Interviewer: An exposed tryptophan is the landmark of this site on the target, guanine nucleotide-binding protein G(I)/G(S)/G(T) subunit beta-2.

The target sequence is: MSELEQLRQEAEQLRNQIRDARKACGDSTLTQITAGLDPVGRIQMRTRRTLRGHLAKIYAMHWGTDSRLLVSASQDGKLIIWDSYTTNKVHAIPLRSSWVMTCAYAPSGNFVACGGLDNICSIYSLKTREGNVRVSRELPGHTGYLSCCRFLDDNQIITSSGDTTCALWDIETGQQTVGFAGHSGDVMSLSLAPDGRTFVSGACDASIKLWDVRDSMCRQTFIGHESDINAVAFFPNGYAFTTGSDDATCRLFDLRADQELLMYSHDNIICGITSVAFSRSGRLLLAGYDDFNCNIWDAMKGDRAGVLAGHDNRVSCLGVTDDGMAVATGSWDSFLKIWN

The starting design, a 94-residue minibinder, is: ASREELEKMRKETVKGVSEMIEALRKSDLPEKVREEAIRIFEKYKKQLEEDIEVVRTLRNLVKRLIKFFDGDNEEAEEVLFELLIKVVEVAESL

In silico complex, binder last:
Amino acid sequence: MSELEQLRQEAEQLRNQIRDARKACGDSTLTQITAGLDPVGRIQMRTRRTLRGHLAKIYAMHWGTDSRLLVSASQDGKLIIWDSYTTNKVHAIPLRSSWVMTCAYAPSGNFVACGGLDNICSIYSLKTREGNVRVSRELPGHTGYLSCCRFLDDNQIITSSGDTTCALWDIETGQQTVGFAGHSGDVMSLSLAPDGRTFVSGACDASIKLWDVRDSMCRQTFIGHESDINAVAFFPNGYAFTTGSDDATCRLFDLRADQELLMYSHDNIICGITSVAFSRSGRLLLAGYDDFNCNIWDAMKGDRAGVLAGHDNRVSCLGVTDDGMAVATGSWDSFLKIWN
Amino acid sequence: ASREELEKMRKETVKGVSEMIEALRKSDLPEKVREEAIRIFEKYKKQLEEDIEVVRTLRNLVKRLIKFFDGDNEEAEEVLFELLIKVVEVAESL
Repeated sequence: MSELEQLRQEAEQLRNQIRDARKACGDSTLTQITAGLDPVGRIQMRTRRTLRGHLAKIYAMHWGTDSRLLVSASQDGKLIIWDSYTTNKVHAIPLRSSWVMTCAYAPSGNFVACGGLDNICSIYSLKTREGNVRVSRELPGHTGYLSCCRFLDDNQIITSSGDTTCALWDIETGQQTVGFAGHSGDVMSLSLAPDGRTFVSGACDASIKLWDVRDSMCRQTFIGHESDINAVAFFPNGYAFTTGSDDATCRLFDLRADQELLMYSHDNIICGITSVAFSRSGRLLLAGYDDFNCNIWDAMKGDRAGVLAGHDNRVSCLGVTDDGMAVATGSWDSFLKIWN
Repeated sequence: ASREELEKMRKETVKGVSEMIEALRKSDLPEKVREEAIRIFEKYKKQLEEDIEVVRTLRNLVKRLIKFFDGDNEEAEEVLFELLIKVVEVAESL
């Protein structure tokens, strides 16, 4: 089969997947809520706060390490930094592009980053003499959209791109210091290992790669998914990670065994996964879906333990605080919700 | 591919981008989003007039935009799918 025939099939499959996801989300939202909330699941989480202020679809969010502040990015052309305890906006940062796909909070709390269809990772300093948020650096160089970014520290950030690569950047100089090439499809997500030495990347080639931050060497490649991987997240101990895919499954991979350990799926879930996160203990896997819901999975048994229902549109992003006390979900309905 | 075949592909791709720009102008997208999308496609159109290899990055853009439109703009999505098929065909021929 020629590359053209394969790509034509991929294009038609993508169109069909979108059509099928729309139908499944519409139909399954009502049916799943009324039928699937039986007490078999033990996990009951409630919306404690709703963060209102974005005027369009939310595409990304990321918690700060203080387990209190978070950043969100929206089609309204804004980054907003929220205080999740008070629901107040700490900063509202106007962006040059409304087509943002990712945002990140630096561990220090001093910077945030974002990027998307302008192919640029933009870094904003939150602490200036004037009290204003300012662009600290713009990192051009990728030849495709910016899909994910995560700070190592205030001077180093890793990016993933639709140009099939990841890159490590020195923010002070604005230069790429390491390139990570090896994927044959758009890289959609990355997750840093807790040790800060390695990261995983998930791509549209249906594979995950483990990289050493300091060199360009791919250490391992993990296969098992049947479609685009949209999200990856490390397990808290750093020896495993989870994935979410357009194949409607989440999977758990073990770094030491170099294999897939579990698959998280249900016959009634036919839509793609947009986001994944582990609880602090690693007992729960939370996944955001195109069907407006998040599922809570028992990470060890593979059983569905609960559902976060309440958004009126696609859940596009989610995250768990470092202290494990809260979950945030962001949605195309323009709201962030805080759960516990 | 011959020089003549590549020039034909480039012109056809530029035409497809122009059709997408027109579909965006007629769309119900919020004004800021619509104007930004048009500007992005205008940039790619200009680059394609000089370099057919730009089709590879255009393919990636179109694939992502399809996910961004999911359920909101059915007519724009149809034009976007048609553009995707075209840019995929051209990219394979390179």

How do they meet?

Designer: Binder helices 2 and 3 gather around that tryptophan, target Trp99. The loop after helix 3 meets basic target residues, and helix 4 lies along the target's N-terminal helix. All structures and binding changes here are computed, and none is confirmed by measurement. Each mutant is compared with the reference, the best design so far.

Interviewer: Is Gly71Tyr expected to increase the binder's affinity?

Designer: No, a decrease is expected. This loop glycine only grazes target Arg22, and the mutant has no reliable pose. The loop may need glycine's small size or backbone freedom.

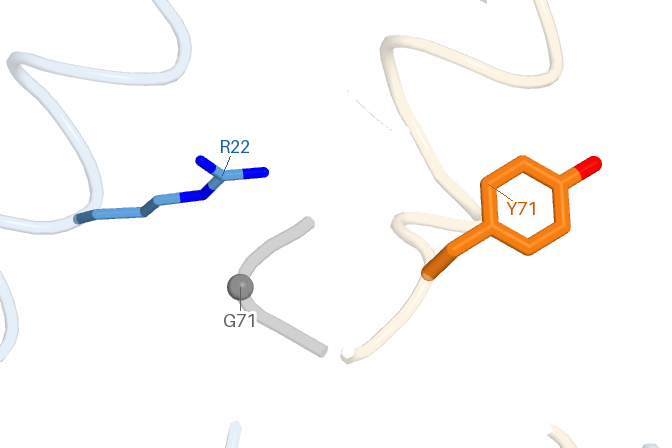
Gly71Tyr laid onto the reference pose near target Arg22, with the old residue gray, the new one orange and the target's residues blue. Each close-up shows one of several predicted models, with close polar atoms joined by dashes; a bond that most other predictions lack is treated as absent in the text.

Interviewer: Rank Phe69Val against the reference: which binds more strongly?

Designer: The reference is predicted to. Binder Phe69, at the end of helix 3, lightly touches target Trp99, and the valine mutant cannot be placed confidently. A short, beta-branched side chain may lack reach and suit the helix poorly.

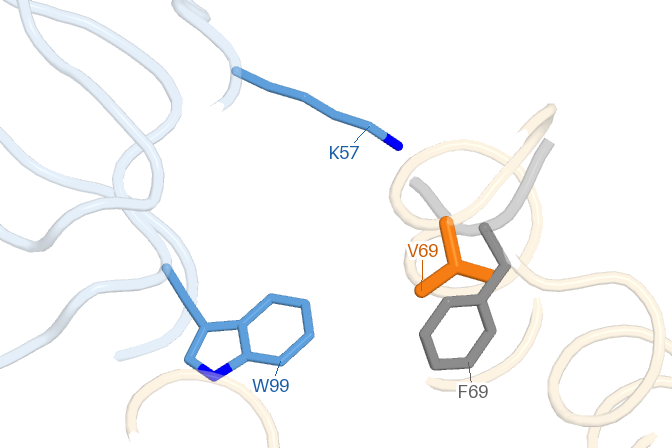
Phe69Val with target Lys57 and Trp99.

Interviewer: Evaluate Gly71Arg: better binder, worse binder, or equivalent?

Designer: A far worse binder, by prediction. Glycine's faint contact with target Arg22 again gives way to an uncertain pose. Like tyrosine, arginine may crowd the loop, and it could also repel the nearby target arginines.

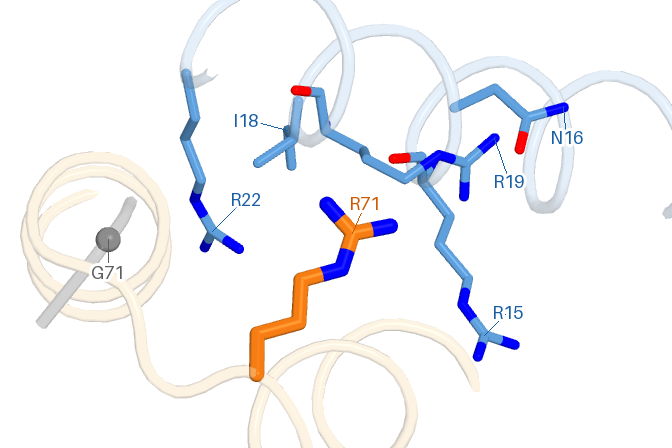
Gly71Arg laid onto the reference pose, with target Arg15, Ile18, Arg19 and Arg22.

Interviewer: Does Glu36Ile enhance binding?

Designer: No, it sharply reduces predicted binding. From helix 2, binder Glu36 hydrogen-bonds to target Ser97 and the backbone of Ser98, and rests against Trp99. No dependable pose emerges with isoleucine, plausibly because its side chain cannot make those bonds.

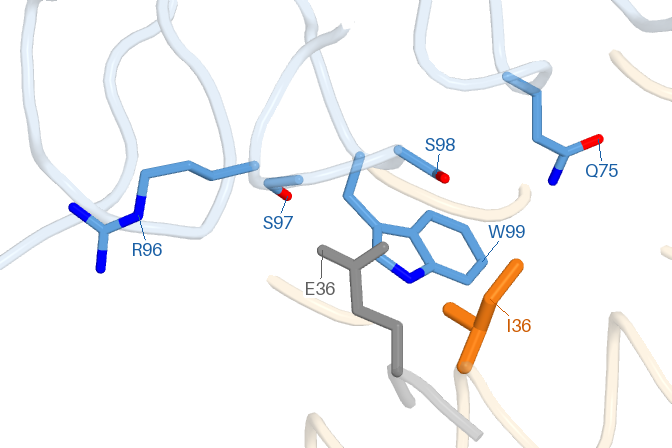
Glu36Ile laid onto the reference pose, with target Ser97, Ser98 and Trp99.

Interviewer: Is Phe68Met something I'd regret ordering, binding-wise?

Designer: No, it improves predicted binding and becomes the reference. This helix 3 position keeps its backbone hydrogen bond to target Lys57 and its packing against Tyr59 and Trp99, though contacts with Met101 and Leu117 drop out in this model. Binder Lys67 trades a hydrogen bond to target Asn230 for a salt bridge with Asp228, and binder Glu92 leaves target Leu4. A flexible chain may fit more easily than a rigid ring, but the contacts alone don't explain the gain.

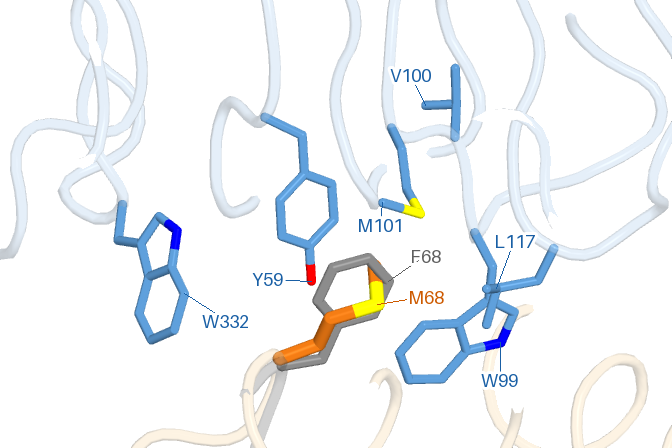
Phe68Met with target Tyr59, Trp99, Met101 and Leu117.

Interviewer: Is Ala37Asn expected to increase affinity?

Designer: No, a large decrease is expected. Binder Ala37, in helix 2, sits directly against target Trp99, and the mutant has no trustworthy placement. There is probably little room beside the ring for a larger, polar group.

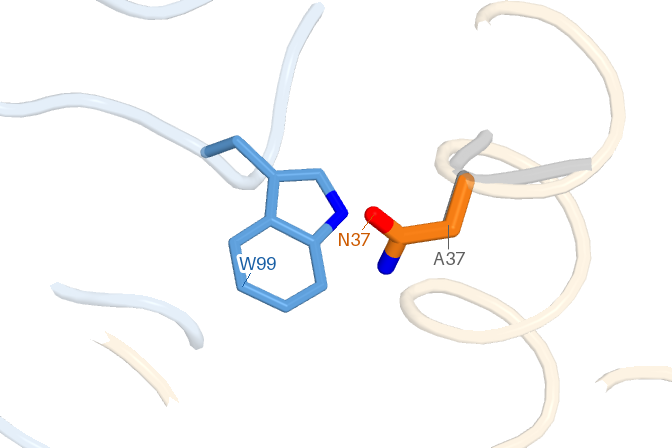
Ala37Asn laid onto the reference pose beside target Trp99.

Interviewer: Which binds more strongly, Lys67Arg or the reference?

Designer: The reference, according to the prediction. Binder Lys67, in helix 3, pairs with target Asp228 and Asp246. Arginine keeps Asp246 and a backbone hydrogen bond to target Arg314, but swaps Asp228 for Asp290. Since the charge is the same, the geometry of the pairing may matter.

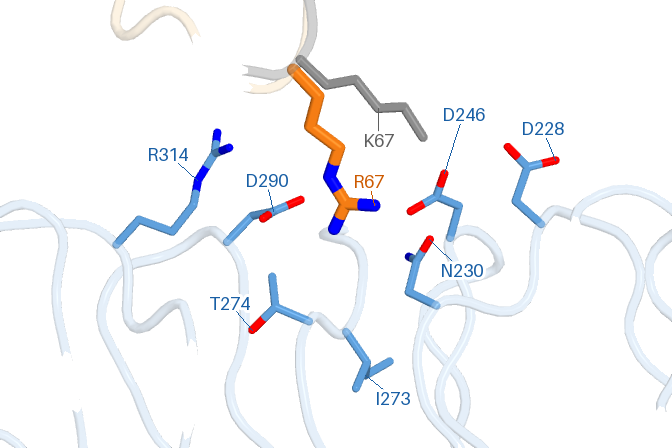
Lys67Arg with target Asp228, Asp246, Asp290 and Arg314.

Interviewer: Evaluate Phe69Met: better, worse, or equivalent?

Designer: Better, as modelled, so it joins Met68 in the reference. Both the old and new side chains lie against target Trp99, and the differences appear nearby. Binder Asp70 gains a backbone hydrogen bond to target Lys57. Two salt bridges seen in the starting design also return, from binder Asp70 to target Arg314 and from binder Asp72 to target Lys57, while binder Lys67 loses its links to target Asp228 and Arg314. Methionine may preserve the reach that valine lacks while letting the loop settle.

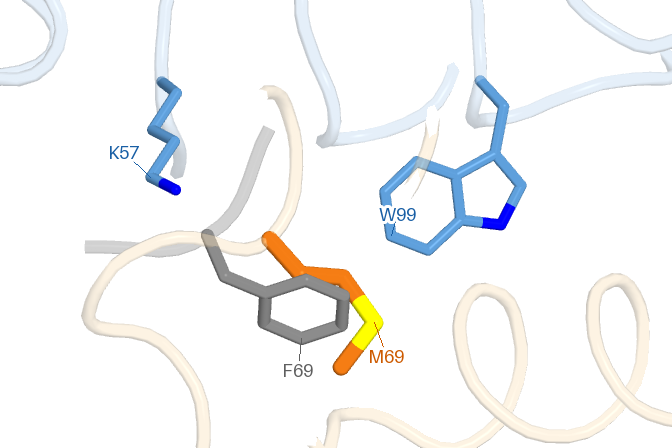
Phe69Met with target Lys57 and Trp99.

Interviewer: Does Lys63Arg enhance binding?

Designer: No, predicted binding is essentially unaltered, and the lysine stays. It has no lasting target contact from its place in helix 3, whereas arginine forms salt bridges with target Asp186 and Asp228. The cost of pulling those charges from water may cancel the benefit.

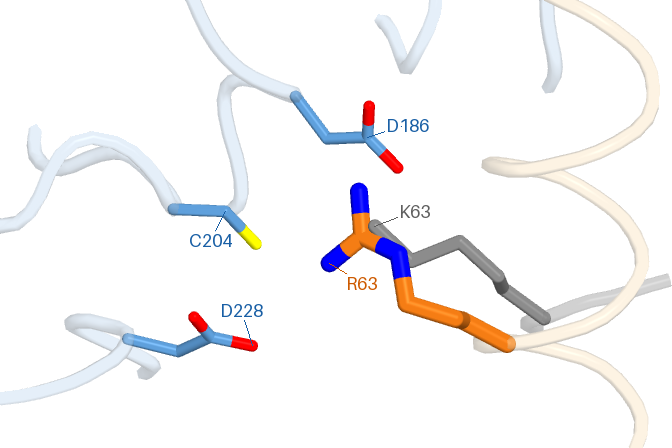
Lys63Arg with target Asp186, Cys204 and Asp228.

Interviewer: Would I regret ordering Tyr44Arg?

Designer: Probably, as computed binding gets worse. Binder Tyr44, in helix 2, just brushes target Asn119. Arginine makes no consistent contact, and the binder adopts a different pose. So faint a contact hardly explains the loss, though the tyrosine may help support the binder's own helices.

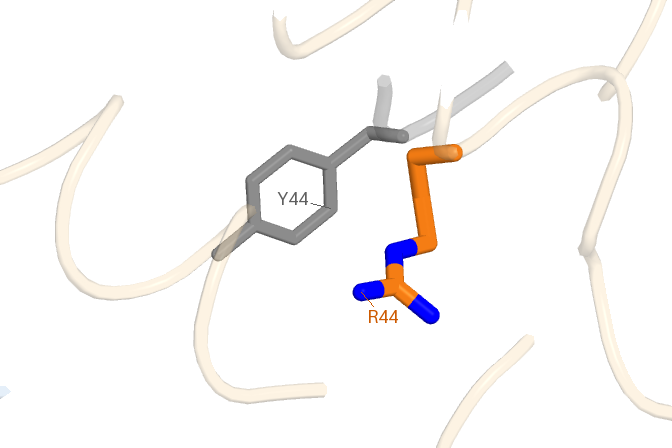
Tyr44Arg, with the old binder laid onto the new pose.

Interviewer: Is Asp72Leu expected to raise affinity?

Designer: No, a steep fall is expected. In the binder's loop, Asp72 makes a salt bridge with target Lys57 and a hydrogen bond to Gln75. Leucine's side chain can do neither, which may be why no convincing pose is found.

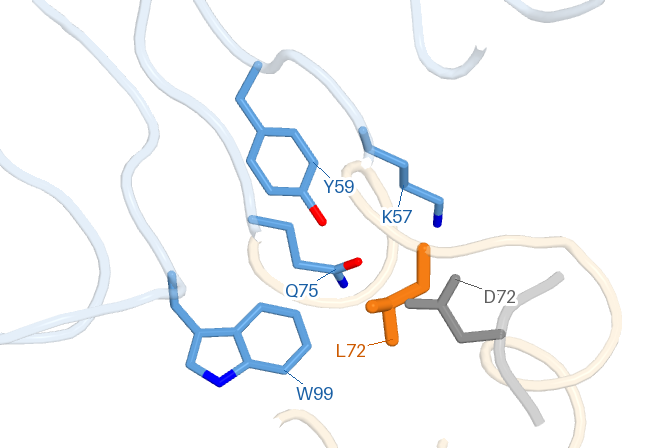
Asp72Leu laid onto the reference pose, with target Lys57, Tyr59, Gln75 and Trp99.

Interviewer: Rank Arg64Tyr against the reference.

Designer: The reference is predicted to bind far more strongly. Binder Arg64, in helix 3, stretches across target Met101, Leu117, Tyr145 and Met188. Tyrosine misses Met188, although it adds packing against target Trp99 and a hydrogen bond to that residue's backbone. The pose shifts: binder Ile40 reaches target Leu117, but binder Met68 loses its backbone bond to target Tyr59 and the packing it has by now regained against Met101 and Leu117. The new contacts seem to come at a neighbour's expense.

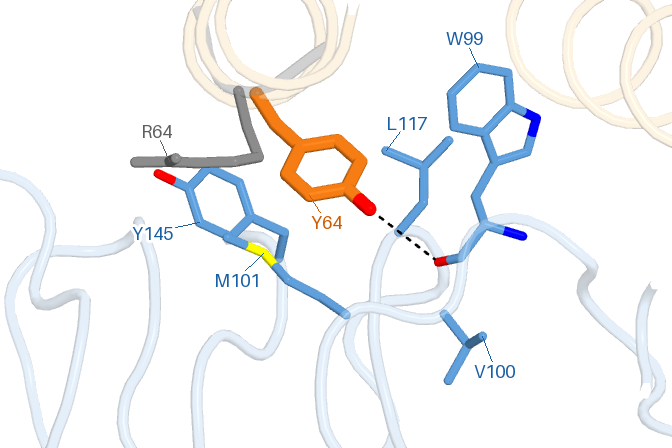
Arg64Tyr with target Trp99, Met101, Leu117 and Tyr145, the old binder laid onto the new pose.

Interviewer: Is Asp72Tyr a better binder, a worse one, or equivalent?

Designer: Worse, by prediction. Tyrosine lies against target Lys57 and Gln75 and still hydrogen-bonds to Gln75, but the salt bridge is gone. Taken with leucine's larger loss, this suggests that both the charge and the hydrogen bond contribute.

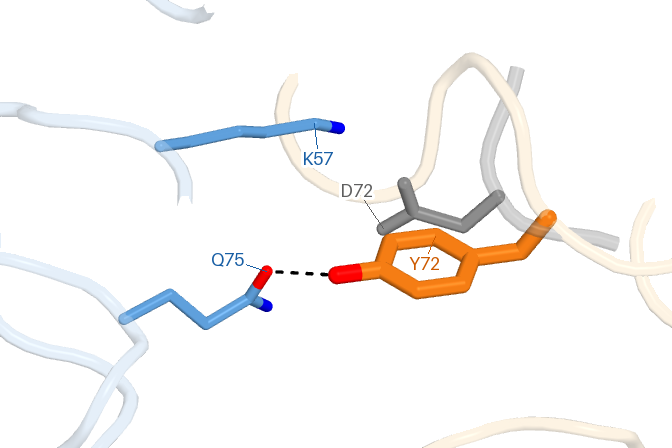
Asp72Tyr with target Lys57 and Gln75, the old binder laid onto the new pose.

Interviewer: Does Lys32Thr enhance binding?

Designer: No, modelled binding is about the same, so the reference stands. Binder Lys32, in helix 2, hydrogen-bonds to the backbone of target Leu95, while threonine only skims Ser98. That bond appears dispensable.

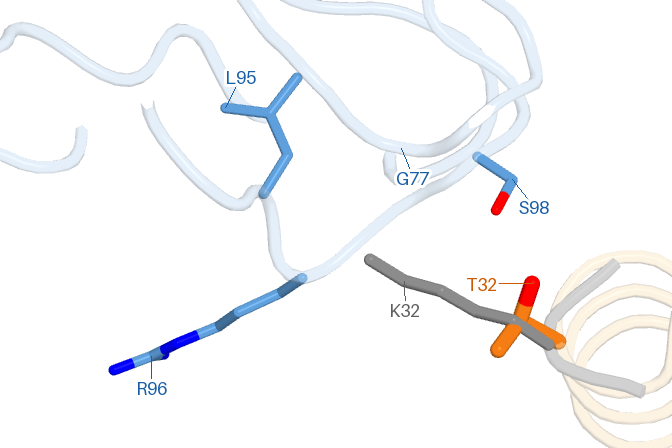
Lys32Thr with target Gly77, Leu95, Arg96 and Ser98.

Interviewer: Is Arg64Phe an order I'd regret?

Designer: Probably, because predicted binding gets much worse. Phenylalanine keeps target Met101, Leu117 and Tyr145 but, like tyrosine, misses Met188. Binder Met68 loses target Leu117, binder Met69 loses target Trp99, and binder Asp70 loses its backbone bond to target Lys57. Binder Ile40 and Val88 gain packing against target Leu117 and Leu7, respectively, while binder Glu92 nears the like-charged target Glu3. Both rings seem to disturb a fit that arginine's long, flexible chain allows.

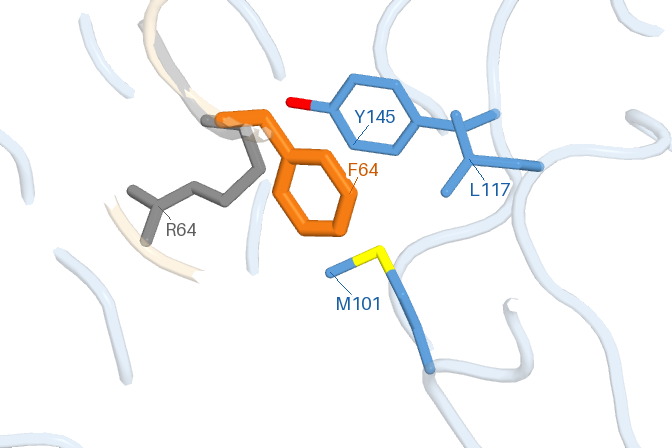
Arg64Phe with target Met101, Leu117 and Tyr145, the old binder laid onto the new pose.

Interviewer: Is Glu36Asp expected to increase affinity?

Designer: Yes, a large increase is expected, and the substitution is kept. Aspartate gives up the hydrogen bond to target Ser97 and the contact with Trp99. It still rests against Ser97 and now bonds to both the side chain and backbone of Ser98. Binder Lys32 gains packing with target Gly77, binder Ile40 meets target Leu117, and binder Arg64 hydrogen-bonds to target Tyr145. The shorter acid may let helix 2 sit more snugly while keeping the polar anchor that isoleucine lacks.

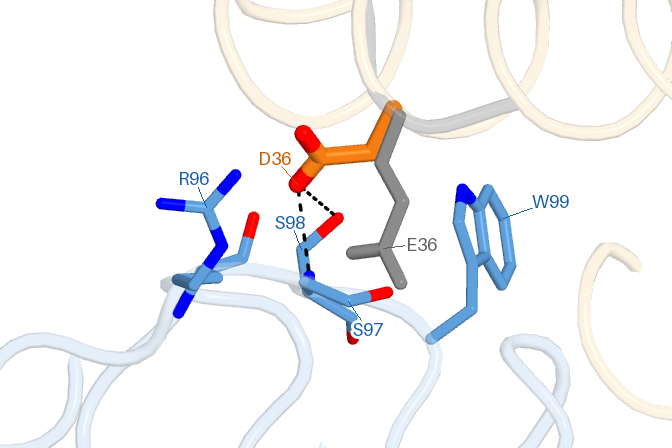
Glu36Asp with target Arg96, Ser97, Ser98 and Trp99, the old binder laid onto the new pose.

Interviewer: Which design comes out best overall?

Designer: The one carrying Glu36Asp, Phe68Met and Phe69Met. It is predicted to bind far better than the start, with a confidently modelled interface.

Its sequence is: ASREELEKMRKETVKGVSEMIEALRKSDLPEKVREDAIRIFEKYKKQLEEDIEVVRTLRNLVKRLIKMMDGDNEEAEEVLFELLIKVVEVAESL

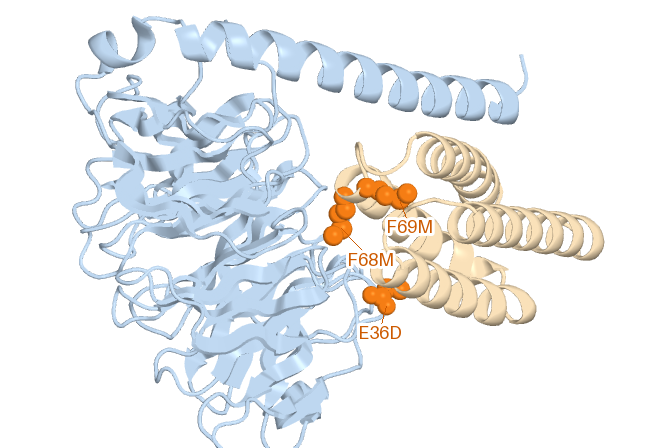
The final complex, with the target pale blue, the binder pale orange and the side chains that differ from the start as orange spheres.

Interviewer: What does this target want from a binder?

Designer: The predictions favor close, adaptable nonpolar packing around target Trp99, with a small alanine at binder position 37 and methionines at 68 and 69. Around that core they favor aspartate at 36 for target Ser98, aspartate at 72 for target Lys57 and Gln75, arginine at 64 across target Tyr145 and Met188, and lysine at 67 for target Asp246. Helix 4 also contacts the target, but no substitution tests it.

On the binder, they argue against bulky replacements for Gly71, aromatic rings at 64, nonpolar side chains at 36 or 72, asparagine at 37, valine at 69, and arginine at 44 or 67. Positions 32 and 63 look more tolerant, and an added salt bridge need not improve predicted binding.